Engineer: The target is an ArpU family transcriptional regulator from Lysinibacillus.

Target sequence: MANQKNKKELTTWVLDKCLPKYFEMELQANSSQLPSMTSRWKETPSHSNDFHSSTESTAIKRAAAAEWVEAFHSNLNSLPELHRKLIQLKYLSRSAEGKYQGDEFVYPELNLSRSAYYIEKKSALYWLGLQLADDSIIQSVIQSE

Starting minibinder: SEEFERFEESVREALEDPSKLPELAEKMKEMMPYLREFLASGAANSPEISDLVRDLQIAIEMSQIRGLKSRVLLEESAEIAEELIRELS

Predicted structure:
């Protein structure tokens, strides 16, 4: 099962699908952090509940995004410490240009040589991918697209 | 060795019967110091064996952290162990 072809497919899937979705879902989960100062308070419900329905739909989507992000972190937190830190530093933060951190900023923080770092990076992506692929909450969103 | 033969049998049993996977995980933890000592001695000077032992160590460490994901992790562990046994035989 763990041959090089399957490993590459899984790491590619994490890079192309899971990590981009993480930022999308984190944004959706945190969009409710914006104030509801658009006056979501209903003073007088006088007809069919379009405002209530829209608010309920938004809350459902926000809760689903939060659940997905929590599942992602739960899987990430099951990795060995080195791999977890590597994923967090390289992929879960953004540089000033809005991209992933450059490798040259990551491997010194992990006390790794450049060559060891690339080995660990591939390994971290593989083991994360194995966990994410088996998670029904993760897959319910990834496979729907 | 007799210990290695028992380990090999445990791997085969767990691959056929997933209810045996927790027992295999305990056996793998017991065997890991011996496998690392074996590699350090230079008796199996193979990058493939080194990589398999490292992957097995990772899988065991993760299984200690998360119980709910242990089935797929333990299955991957058993497959890694089977390949390691094949490389050593």

Analyst: The structures and binding effects, however plausible, are computed rather than measured.

Engineer: The first trial is E61V in the binder, whose glutamate rests against target P80. What happens?

Analyst: Predicted binding is greatly reduced, and no reliable bound arrangement emerges. Valine's poor fit to helices may contribute. The starting design remains the baseline.

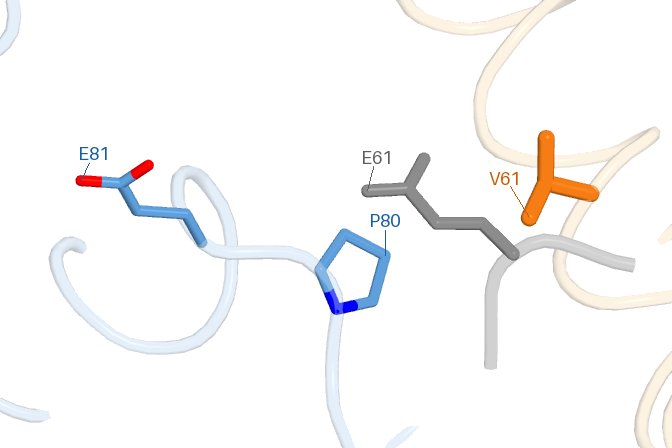
E61V near target P80 and E81, with the old side chain gray, the new one orange and target residues blue. Throughout, dashed lines are the polar contacts of just the one model drawn; the text counts only contacts that most of the models share.

Engineer: What about I65L, where the helix 3 isoleucine touches target S78?

Analyst: It is a poorer predicted binder, so isoleucine stays. Leucine touches S78 too, and the contacts don't explain the difference.

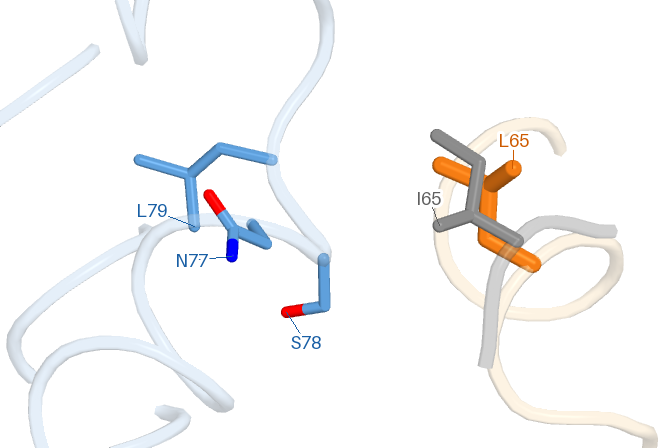
I65L beside target N77, S78 and L79.

Engineer: On helix 4, L73 lies against target W127. How does L73I fare?

Analyst: Predicted binding is improved, and L73I enters the baseline. Isoleucine still meets W127, while binder I58 loses target P80. Branching nearer the backbone may fit the tryptophan better.

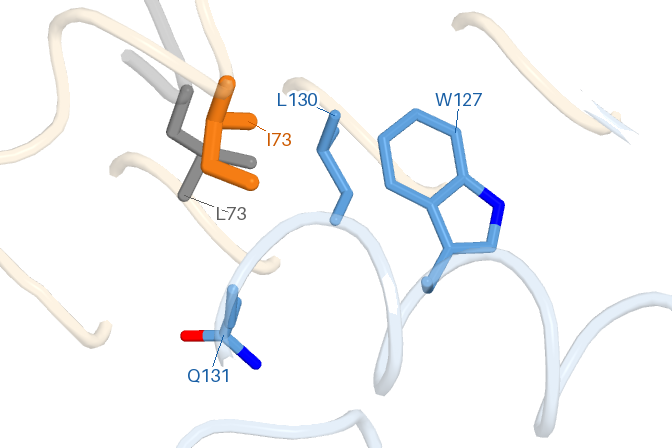
L73I with target W127, L130 and Q131.

Engineer: E76L replaces a glutamate that hydrogen-bonds to target Y126 and leans on Y126, W127 and L130. The result?

Analyst: It is predicted to be very damaging and is dropped. Leucine keeps only W127, and binder V72 loses target L130. Added hydrophobicity apparently cannot replace the glutamate's hydrogen bond and reach.

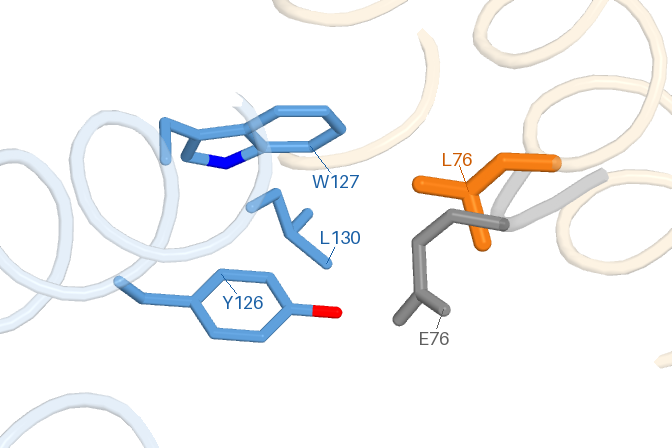
E76L with target Y126, W127 and L130.

Engineer: Next come A59F and M62D. Both original residues touch target W127, and the methionine also reaches L79, P80 and Q131.

Analyst: The pair is expected to reduce affinity sharply, so neither is kept. The binder has no dependable placement. Phenylalanine may crowd W127, or aspartate may bury a charge in a largely nonpolar patch.

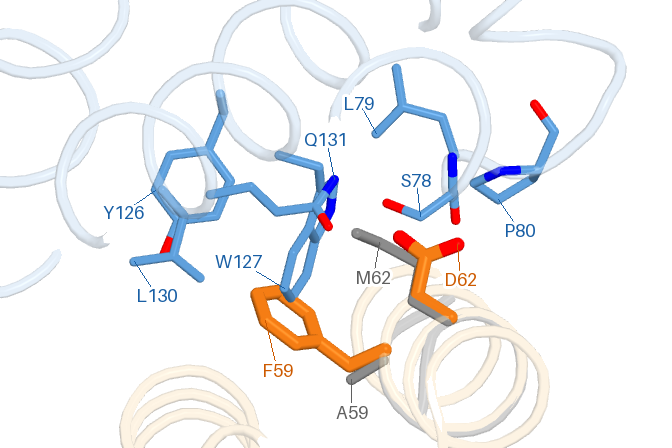
M62D and A59F overlaid on the earlier pose, near target L79, P80, W127 and Q131.

Engineer: And D51E with M62I? Binder D51 has no stable partner, while M62 covers target L79, P80, W127 and Q131.

Analyst: This is a better predicted binder and becomes the baseline. E51 forms a salt bridge with target K7, and I62 trades P80 for target S78. Binder I58 regains P80, and I73 adds target L130 and Q131. Longer reach at 51 or snugger packing at 62 could be responsible.

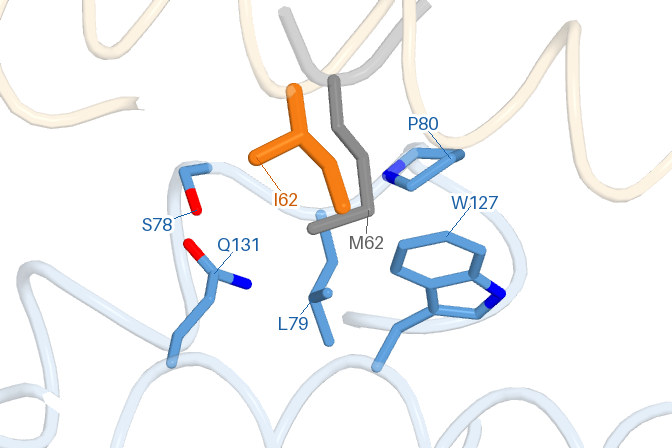
M62I among target S78, L79, P80, W127 and Q131.

Engineer: What of I58T, I62M and I73L together? All three isoleucines meet target W127. I58 also touches target P80 and H83; I62 touches S78, L79 and Q131; and I73 touches L130 and Q131.

Analyst: Predicted binding is much reduced, so the isoleucines stay. T58 loses H83, M62 swaps S78 for P80, and L73 holds only W127. Packing probably loosens, though no single mutation can be blamed.

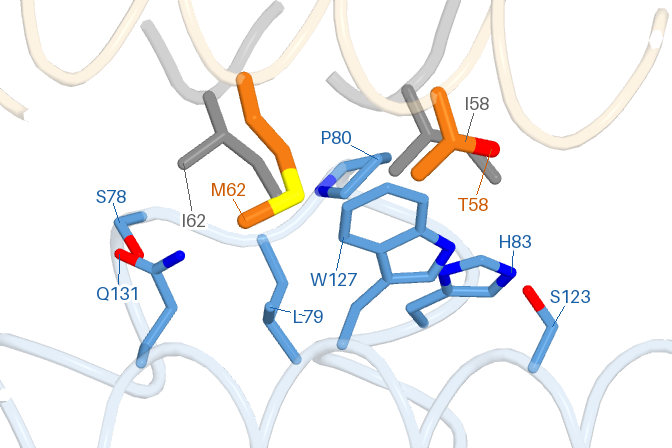
I62M and I58T near target S78, P80, H83 and W127.

Engineer: How about I73Y with R86I? I73 sits against target W127, L130 and Q131, while R86 only grazes target M1.

Analyst: That is a far poorer predicted binder, and the baseline holds. No convincing complex forms in the prediction, perhaps because tyrosine is too large for the site, although R86I may contribute.

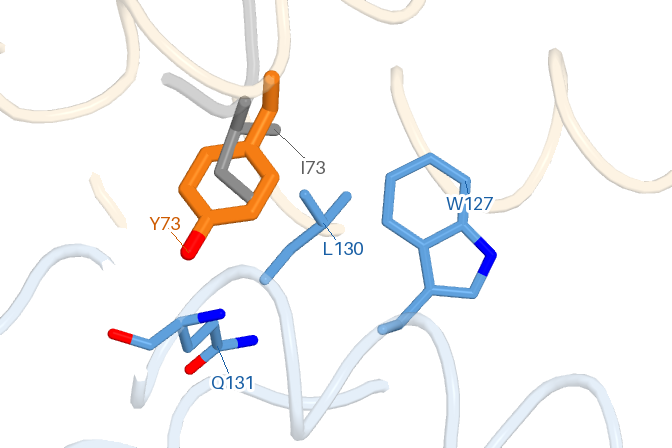
I73Y beside target W127, L130 and Q131.

Engineer: Now R54N, I65Q and R66W. R54 forms a salt bridge with target E120, I65 and R66 touch target S78, and R66 hydrogen-bonds to target N75 and Q131.

Analyst: The combination is predicted to be highly damaging and is set aside. The binder's position becomes uncertain. Losing both arginines plausibly removes polar anchors around the hydrophobic center.

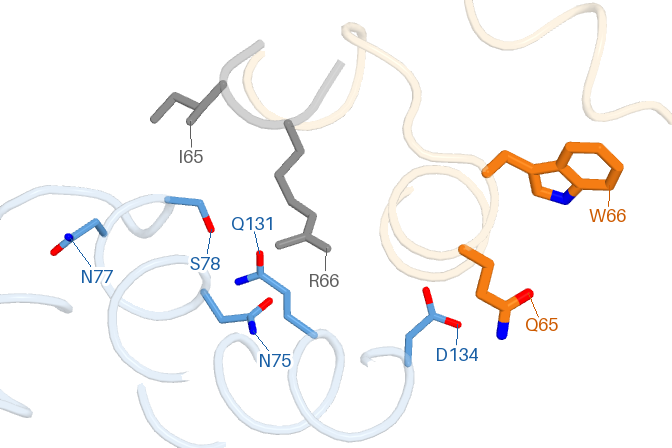
R66W and I65Q overlaid on the earlier pose, near target N75, S78 and Q131.

Engineer: E61L changes the glutamate against target P80. How does leucine do?

Analyst: It is expected to reduce affinity greatly, so E61 stays. As with valine, no trustworthy pose appears. Leucine suits helices, so the shared problem is more likely the loss of charge or polarity, which the P80 contact alone doesn't explain.

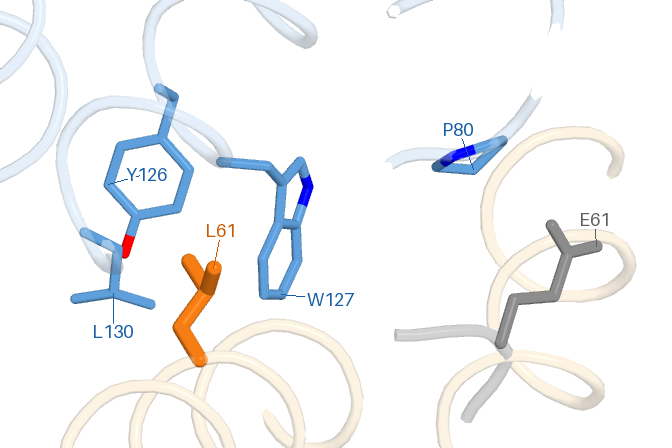
E61L overlaid on the earlier pose, with target P80, Y126, W127 and L130.

Engineer: Then R36K, I65A and E79M. I65 touches target S78, while binder R36, on helix 2, and E79, on helix 4, make no lasting target contact.

Analyst: The set is predicted to be advantageous, and all three join the baseline. A65 still touches S78, K36 and M79 have no steady partners, and binder I62 gains target P80. A smaller residue at 65 may let helix 3 settle, but its effect isn't isolated.

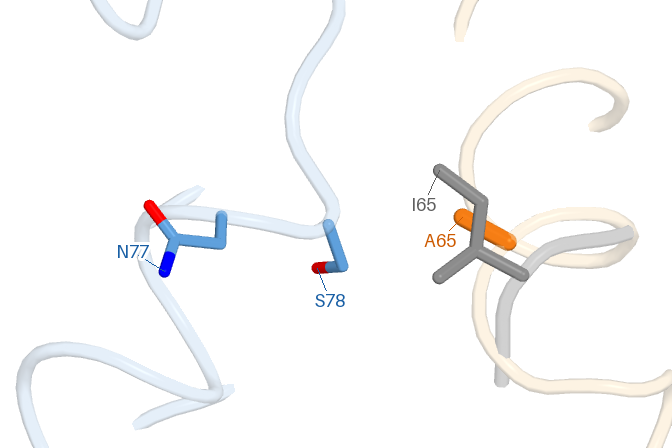
I65A beside target N77 and S78.

Engineer: What do A59L and I62H do? A59 faces target W127, and I62 contacts target S78, L79, P80 and W127.

Analyst: They give a much poorer predicted binder and are discarded. The complex cannot be placed with confidence. Leucine may overfill the alanine's space, or polar histidine may suit the patch badly.

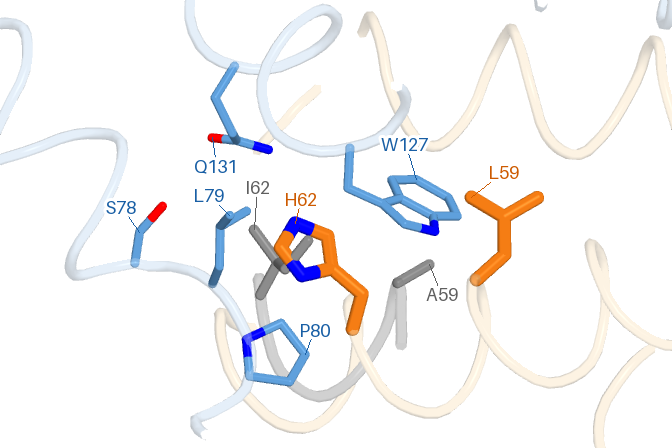
I62H and A59L near target S78, L79, P80 and W127.

Engineer: R66K replaces the arginine that touches target S78 and hydrogen-bonds to N75 and Q131. What follows?

Analyst: Predicted binding is essentially unchanged, and the baseline keeps arginine. Lysine preserves those interactions, and both it and binder I62 now pack against Q131. Either long, positive hydrogen-bond donor seems to serve.

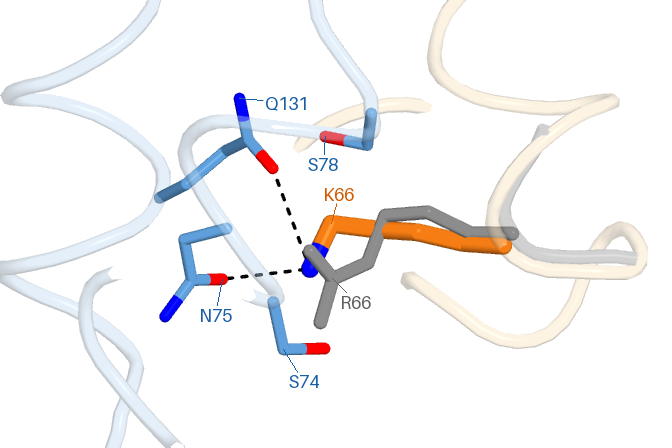
R66K with target S74, N75, S78 and Q131.

Engineer: And I62M alone, replacing the isoleucine against target S78, L79, P80 and W127?

Analyst: Predicted binding is strongly reduced, so I62 remains. Methionine exchanges S78 for target Q131. Binder A65 also loses S78, and R66 loses its hydrogen bonds, although E51 regains a salt bridge to target K7. Compact isoleucine probably helps seat its neighbors.

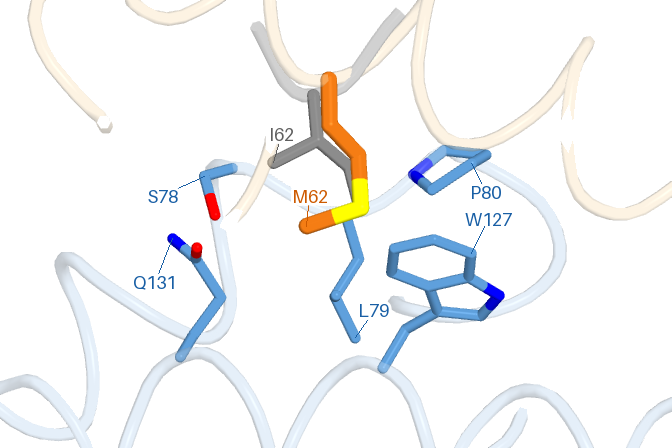
I62M among target S78, L79, P80, W127 and Q131.

Engineer: Next are R54M, E76L and E83R. R54 pairs with target E120, E76 hydrogen-bonds to target Y126 and touches W127 and L130, and binder E83 has no regular partner.

Analyst: Together they are predicted to be severely damaging, and none is retained. M54 and R83 lack steady contacts, and L76 keeps only W127. Binder I62 and I73 lose some packing, though I62 gains target Q131 and E51 pairs with target K7. E76L, unfavorable alone earlier, may account for much of this.

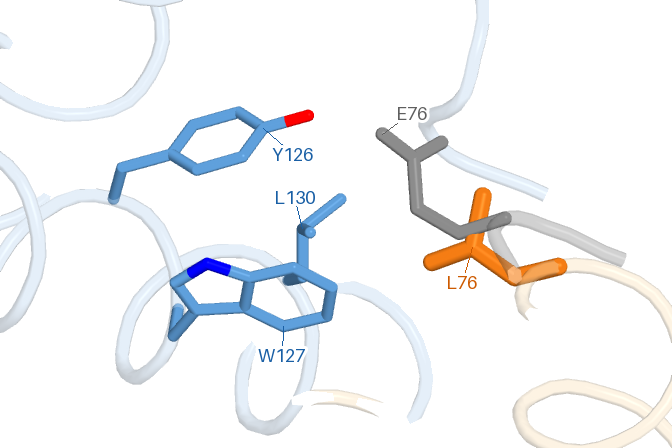
E76L near target Y126, W127 and L130.

Engineer: What about I58F, I62M and E76S? The isoleucines together cover target S78, L79, P80, H83 and W127, and the glutamate engages Y126, W127 and L130.

Analyst: They are expected to reduce affinity substantially, leaving the baseline in place. F58 loses P80, M62 touches only target Q131, and S76 bonds to target N6 instead. Binder E61, A65 and I73 lose contacts, while E51 pairs with target K7 and K122. Such widespread changes suggest that the binder shifts.

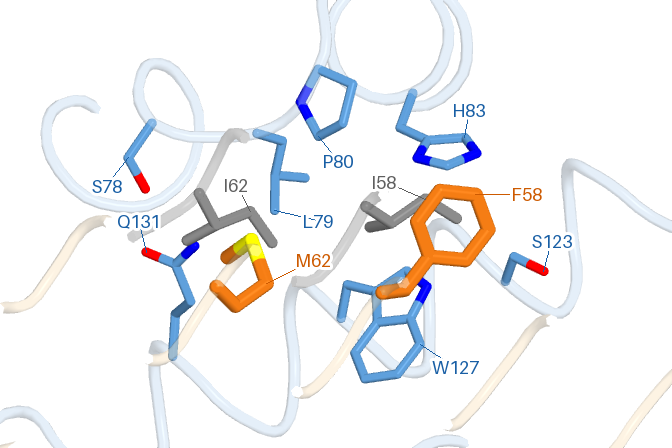
I58F and I62M near target P80, H83, W127 and Q131.

Engineer: How do I58W, A59F and E83F fare? I58 meets target P80, H83 and W127, A59 also meets W127, and binder E83 has no persistent contact.

Analyst: The variant is a far poorer predicted binder and is not kept. No clear binding mode emerges. Large rings at 58 and 59 probably crowd W127, though the mutations aren't separated.

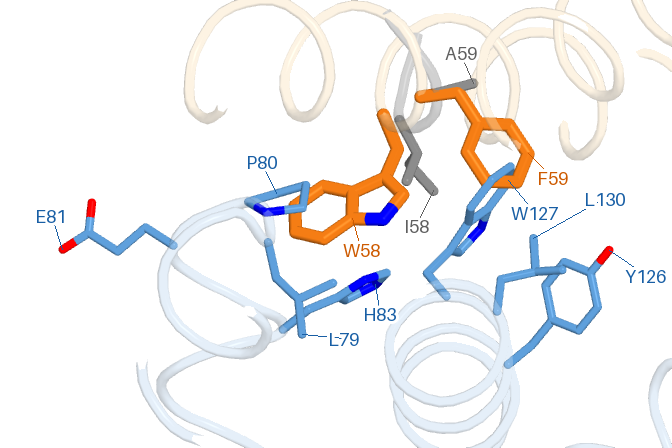
I58W and A59F overlaid on the earlier pose, near target P80, H83 and W127.

Engineer: Which design is best overall?

Analyst: The one carrying R36K, D51E, M62I, I65A, L73I and E79M. It is a far better predicted binder than the start, with a confidently modelled interface.

Final sequence: SEEFERFEESVREALEDPSKLPELAEKMKEMMPYLKEFLASGAANSPEISELVRDLQIAIEISQARGLKSRVILEESAMIAEELIRELS

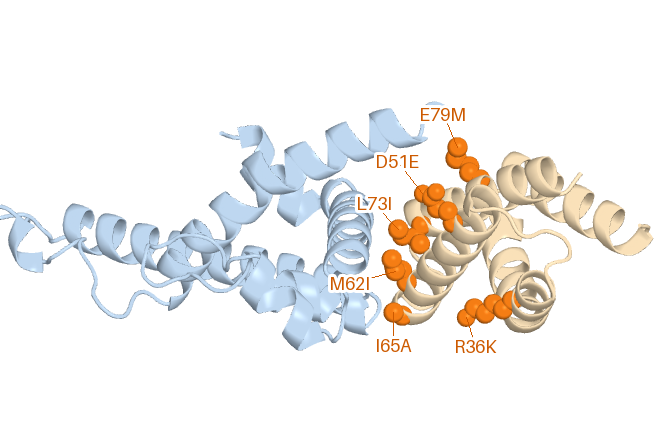
The final complex, with the target pale blue, the binder pale orange and side chains that differ from the start as orange spheres.

Engineer: So what does this target want from a binder?

Analyst: The predictions favor compact nonpolar side chains on helices 3 and 4 around target W127: binder I58, A59, I62, I73 and I80, with V72 against target L130 and D134. Single mutations support isoleucine over methionine at 62 and over leucine at 73. Alanine suffices at 65.

Around that center, they favor glutamate at 61, glutamate at 76 bonding to target Y126, and arginine or lysine at 66 for target N75 and Q131. Binder R54 and D55 form salt bridges with target E120 and K7, though neither is tested alone. The E51 bridge comes and goes, and is absent from the final model.

The predictions argue against valine or leucine at 61 and leucine at 65 or 76. Less certainly, because those mutations come in groups, they also disfavor bulky residues at 58, 59 and 73 and polar ones at 58 and 62.